# Minibinder mutations against a DUF2441 protein

The target was a DUF2441 domain-containing protein from the Bacillus cereus group.

Target sequence: MGIFYHASNADLKKGDLLTIKYGKAMQHPNFYKESEHNYAQHLREMIFEEVRKVNFPSAPSRLDSKYLVKDLKAALAYRKKFNINHVYEVEIEEPGRIITADMTWIDFSSGKHYEELKMLAHNYFSEKRSENYFFETLYDGPVRVKKKVSL

Starting binder: SDRYREALREAGYSEEEAAAIDAAIDRLEAADRAGDSSSMAEATQEVLRLLKQGRARALKDSDGDSDEEVVLTIAALAIYMSPEVFWRLLQ

Predicted structure:
Amino acid sequence: MGIFYHASNADLKKGDLLTIKYGKAMQHPNFYKESEHNYAQHLREMIFEEVRKVNFPSAPSRLDSKYLVKDLKAALAYRKKFNINHVYEVEIEEPGRIITADMTWIDFSSGKHYEELKMLAHNYFSEKRSENYFFETLYDGPVRVKKKVSL
Amino acid sequence: SDRYREALREAGYSEEEAAAIDAAIDRLEAADRAGDSSSMAEATQEVLRLLKQGRARALKDSDGDSDEEVVLTIAALAIYMSPEVFWRLLQ
């Protein structure tokens, strides 16, 4: 339970529940059939999910999670990096699986061989820090919007 | 363009809704090409609003979640839009 932040282009209101977006898109045929790049991204996510299921079953799936940030400064940096319209203060109200992982392991995954992808997935789910780490929090339970943060 | 209108009508949007969404996506694509951050933010909001409004109408007497249906619609439209526009709508 606790307070987190969420960057989104969606116009959310107090009391709204967050929707799973990334994981749904990664599994949609129109996404992964659109290009070789999207197909590779889809396969990378499938490999990460297989590593999670086998080696880190207590961690939330990237396919079923909302993507949160622990502190406001990090959320504002994330918003600026990706040119996102809004940052919301959100609350976790129920038990669920949660992990705060370094997304740079995802950044390193481009062009990597299968065995390298498995190693990167282990680093990610074990919460290993890279040299220039940037954390994201995955949570598979309900997330409720408290307010929009003034930018 | 006609590429979105047919797909949106097949997804259950009215002809009027599909035309409005298509026009909003065209504005977003134009703003992206121009590098116009203000226009991109405005057009993004308009596309998301129109997508949600049409899904809420279609789901008025069901237990469906209009936000989830918007995500699925964006995913379904991936083959028609540039990667930059797609990822912006998905955020």

All structures and binding changes here were predicted by a computational model, not measured.

## I79Q

I79Q, in the binder's fourth helix, left predicted binding essentially unchanged. Isoleucine had rested against the target's N30 and E34, whereas glutamine only grazed them and K33. Those isoleucine contacts apparently contributed little, and the starting design remained the baseline.

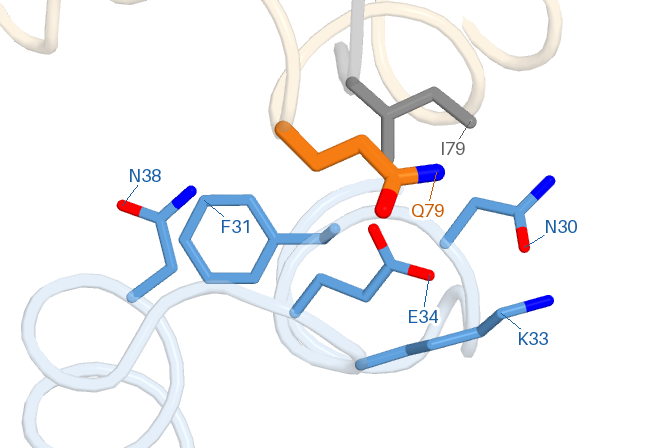
I79Q near target N30, K33 and E34, with the old side chain gray, the new one orange and target residues blue. Throughout, dashed lines are the polar contacts of just the one model drawn; the description keeps to bonds found in a majority of the models.

## L48Q

The third-helix mutation L48Q came out behind in the prediction. Like leucine, glutamine lay against target N9, and it added a hydrogen bond to the backbone of target A10. That bond may not have repaid the cost of taking a polar amide out of water, so leucine stayed.

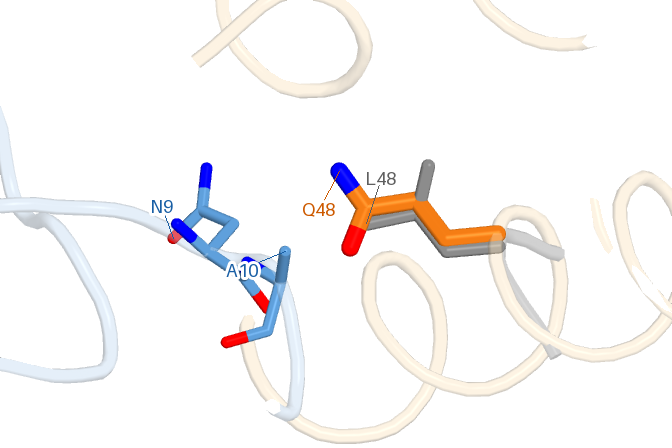
L48Q beside target N9 and A10.

## T44L and E68Q

Together, T44L in helix 3 and E68Q in helix 4 were predicted to weaken binding greatly. T44 had touched target N9, and E68 had formed a salt bridge with target K24, which neutral glutamine cannot make. The variant could not be placed reliably on the target, leaving the responsible mutation unknown. Both were dropped.

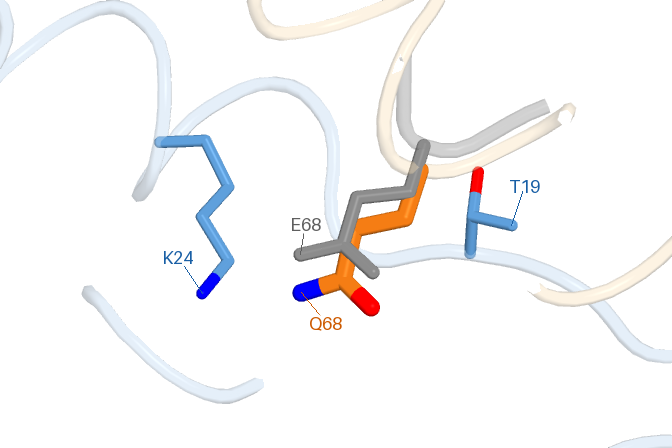
E68Q with target T19 and K24.

## A76F and R88V

A variant carrying A76F in helix 4 and R88V in helix 5 was less likely to bind, by the model. Phenylalanine leaned on target N30 but lost alanine's backbone hydrogen bond to it. Valine kept the backbone bond to target N9 while giving up arginine's bonds to target N85 and the N83 backbone. Either change could have mattered, and neither was kept.

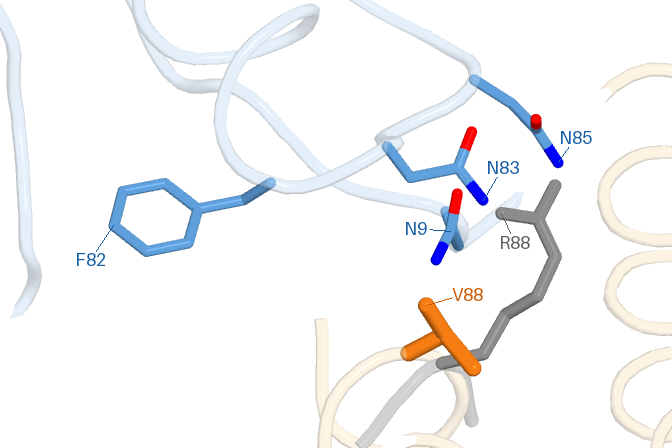
R88V among target N9, F82, N83 and N85.

## R88I

On its own, R88I finished level with the baseline in the prediction and was not adopted. Isoleucine shed the same side-chain bonds as valine and likewise kept the backbone bond to target N9, while binder Q45 gained contact with target N85. Arginine thus looked dispensable. This cast suspicion on A76F in the previous variant, though valine and isoleucine need not behave alike.

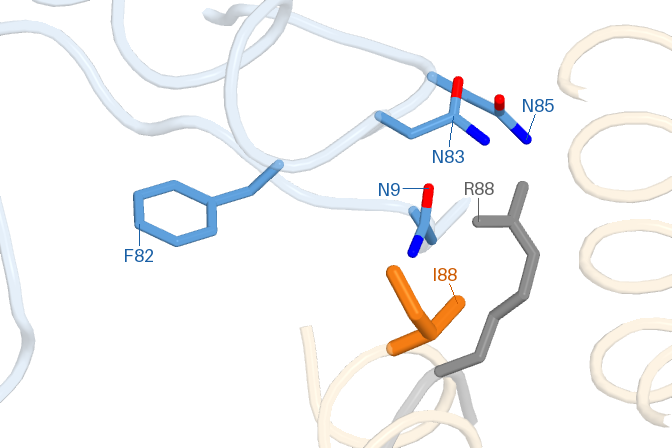
R88I and the surrounding target residues N9, F82, N83 and N85.

## A78W

With A78W in helix 4, the design fell far behind in the prediction. Alanine had only brushed target N30, F31 and E34. Tryptophan pressed against target N30, F31 and S35 and hydrogen-bonded to the backbone there, but the binder lost contacts from V71 to K24, I79 to N30 and L90 to K21. The large ring probably shifted the binder's seating, and alanine was retained.

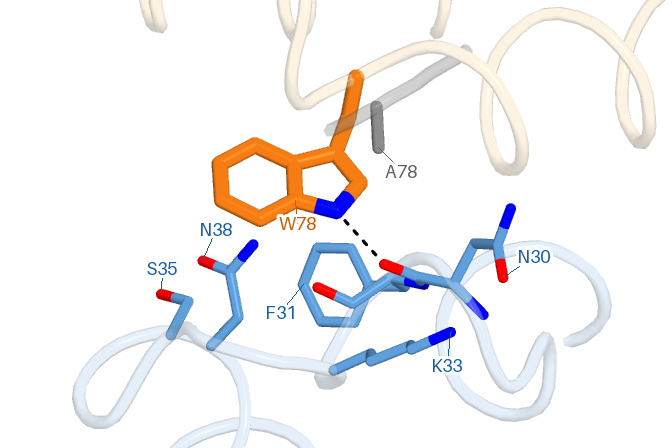
A78W next to target N30, F31 and S35.

## E68V and L90Y

Pairing E68V with L90Y, in helix 5, made binding much less likely, by the model. Valine removed the charge that had paired with target K24, and tyrosine put a bulkier ring where leucine had nestled against target K21 and A25. No dependable bound structure emerged, so both explanations remained conjecture, and the baseline stood.

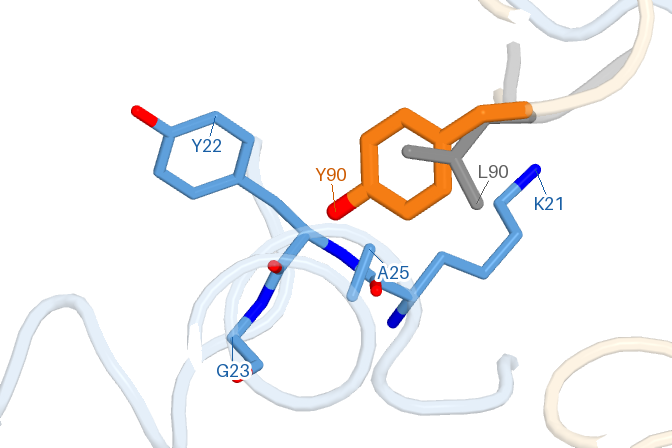
L90Y near target K21, Y22 and A25, with the variant overlaid on the earlier design's pose.

## I79P and R88Q

The combination of I79P and R88Q was predicted to strengthen binding and became the new baseline. Proline kept contact with target N30 but left E34. Glutamine retained the backbone bond to target N9 and replaced arginine's side-chain bonds with one to the backbone of target F82. Elsewhere, binder S37 formed a backbone hydrogen bond to target N83, and binder Q45 and P83 met target N85 and H37, respectively. Proline's rigidity or glutamine's shorter, neutral side chain may have improved the fit, but neither mutation was tested alone.

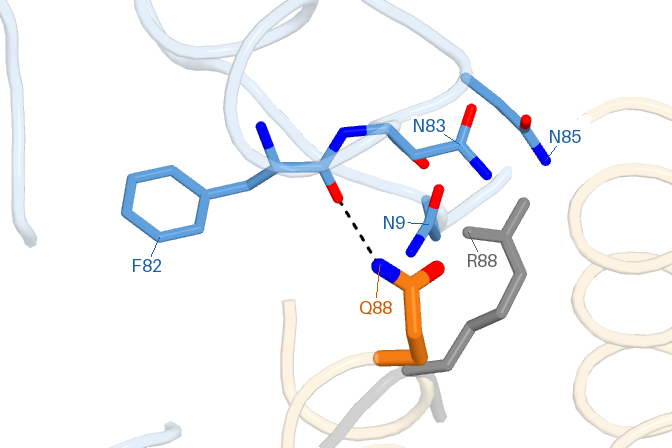
R88Q with target N9, F82, N83 and N85.

## Q88L and Q91F

Adding Q88L and the C-terminal Q91F made no real difference to predicted binding, and both glutamines stayed. Leucine lost the bond to target F82. Phenylalanine touched F82 as well as target I84, and preserved residue 91's backbone bonds to target S8, N9 and K21. The new contacts of binder S37, Q45 and P83 disappeared, so gains and losses may have cancelled.

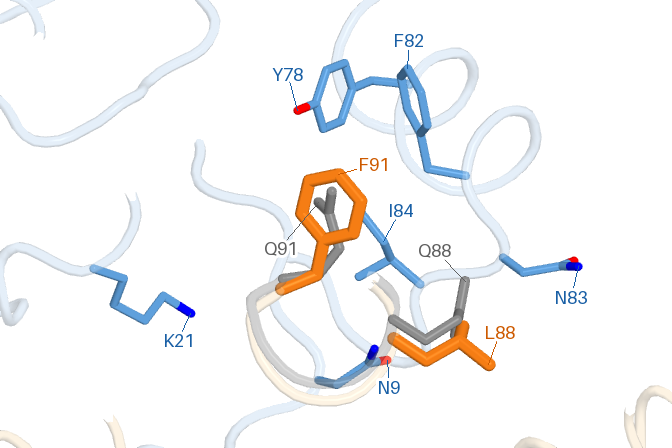
Q88L and Q91F near target N9, K21, F82 and I84.

## E68W and A78Y

Predicted binding weakened sharply when E68W and A78Y were introduced together in helix 4, and both were discarded. The model found no convincing docked arrangement. Tryptophan could not replace the salt bridge to target K24, while tyrosine added bulk where alanine had sat against target F31. The earlier A78W result made crowding plausible, without clearing E68W.

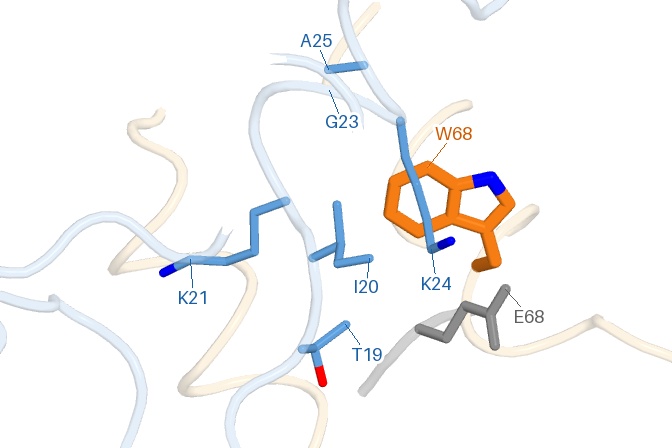
E68W near target K21, K24 and A25, with the variant superimposed on the earlier design's pose.

## A41R

A41R, in helix 3, came out ahead in the prediction and joined the baseline. Alanine had offered only a backbone hydrogen bond to target N85. Arginine kept it, lay along target N83 and N85, and hydrogen-bonded to N83. Binder Q88 also switched its bond from the target's F82 backbone to that of N83. Arginine's reach and hydrogen-bond donors apparently suited this asparagine-rich loop enough to outweigh the like charge of nearby target R79.

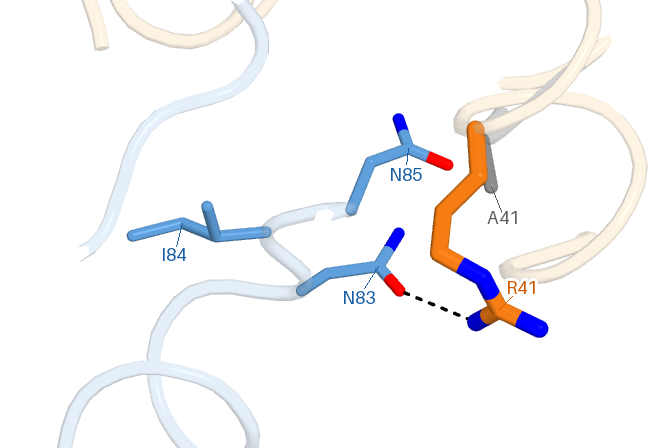
A41R alongside target N83, I84 and N85.

## Q91N

Shortening the last residue with Q91N neither strengthened nor weakened predicted binding appreciably, so glutamine remained. Asparagine preserved the backbone bonds to target S8, N9 and K21 and the contact with target I84. As with phenylalanine, the main chain seemed to do most of the work.

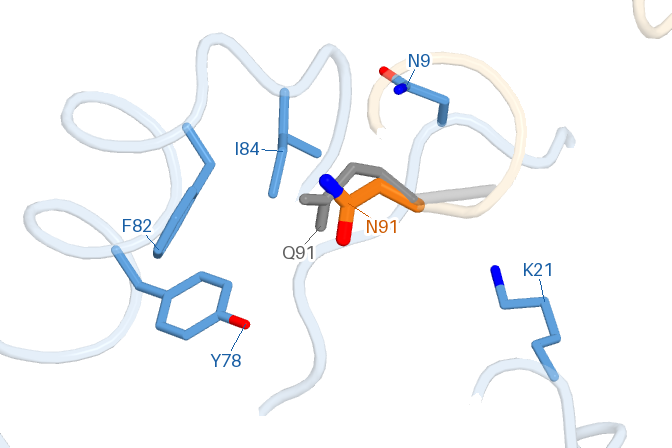
Q91N among target N9, K21, F82 and I84.

## S37D

By the model, S37D in helix 3 was about as likely to bind as the baseline, and it was not carried forward. Aspartate kept serine's backbone bond to target N83 and added contact with that residue. Its negative charge gained no salt bridge, which may explain the indifference.

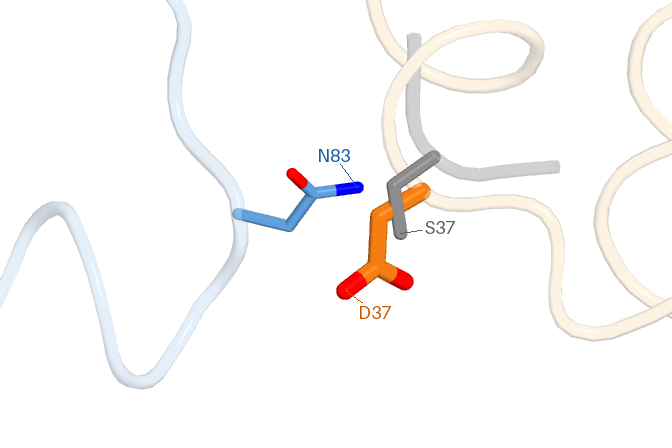
S37D beside target N83.

## L90E and Q91I

The C-terminal pair L90E and Q91I came out far behind in the prediction and was set aside. Its position on the target was too uncertain to interpret. Glutamate put a charge where leucine had covered target K21 and A25, and branched isoleucine might have strained the backbone bonds to target S8, N9 and K21. Position 91's earlier tolerance pointed toward L90E, but only tentatively.

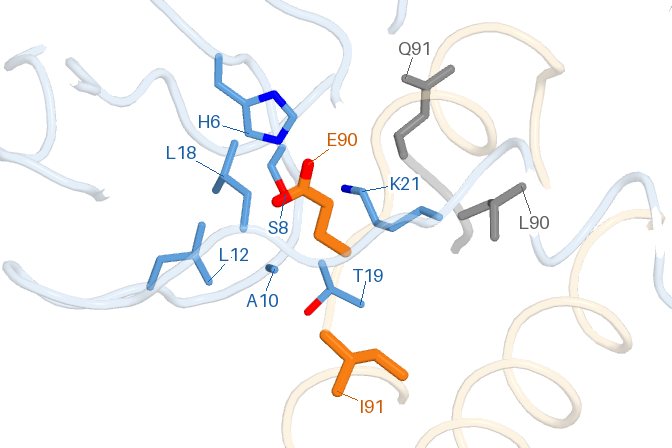
L90E and Q91I near target S8, A10 and K21, with the variant laid over the earlier design's pose.

## R41H and Q45M

Changing helix 3 with R41H and Q45M was predicted to weaken binding severely, so the baseline held. Histidine touched and hydrogen-bonded to target N85, but lost arginine's contacts with N83 and the backbone bond to N85. Methionine still touched N85 but could not reproduce glutamine's hydrogen bond to target H86. The loss of these polar links probably mattered, although each mutation's share was unclear.

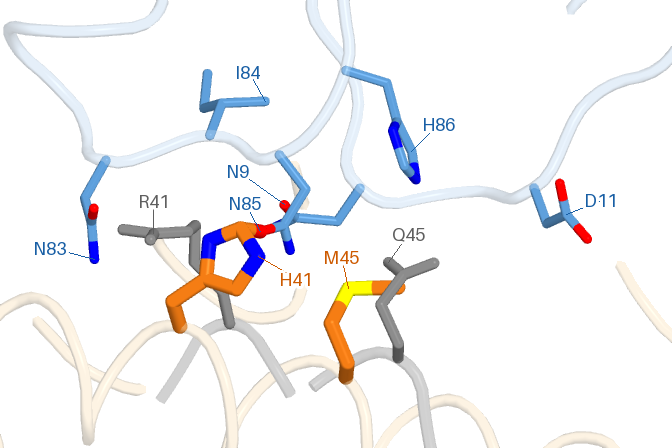
R41H and Q45M with target N83, N85 and H86.

## What the target wants from a binder

The best design carried A41R, I79P and R88Q. It came out far ahead of the start in the prediction, with a confidently modelled interface.

Final binder: SDRYREALREAGYSEEEAAAIDAAIDRLEAADRAGDSSSMREATQEVLRLLKQGRARALKDSDGDSDEEVVLTIAALAPYMSPEVFWQLLQ

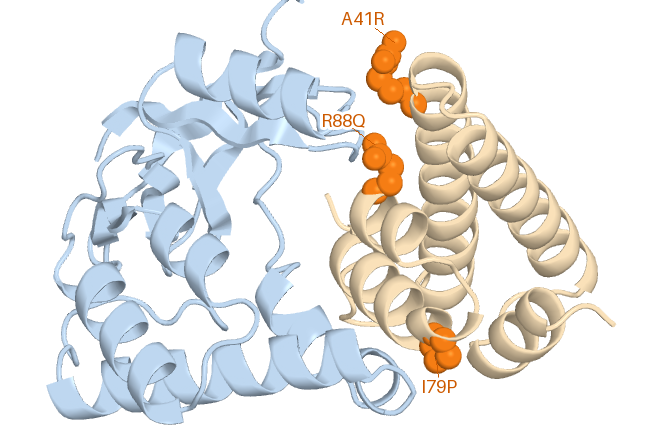
The final complex, with the target pale blue, the binder pale orange and the mutated side chains as orange spheres.

The predictions favored long polar side chains facing the target's N83–H86 stretch. Binder R41 had the clearest support, with Q45 and Q88 adding hydrogen bonds. Near target N9, leucine was preferred to glutamine at binder position 48.

Against the target's K21–F31 region, the favored design kept acidic E68, small A75, A76 and A78, and hydrophobic F86, W87 and L90, alongside the new P79. Of these retained residues, only A78 was tested alone, and A75, F86 and W87 were never mutated. Binder residues 88 and 91 anchored their backbones around target N9 and accepted several side chains.

The predictions argued against bulk at binder position 78 and against replacing E68 or L90, although those two were only ever changed in paired mutations. Extra hydrogen bonds were no guarantee of better predicted binding, as L48Q and A78W showed.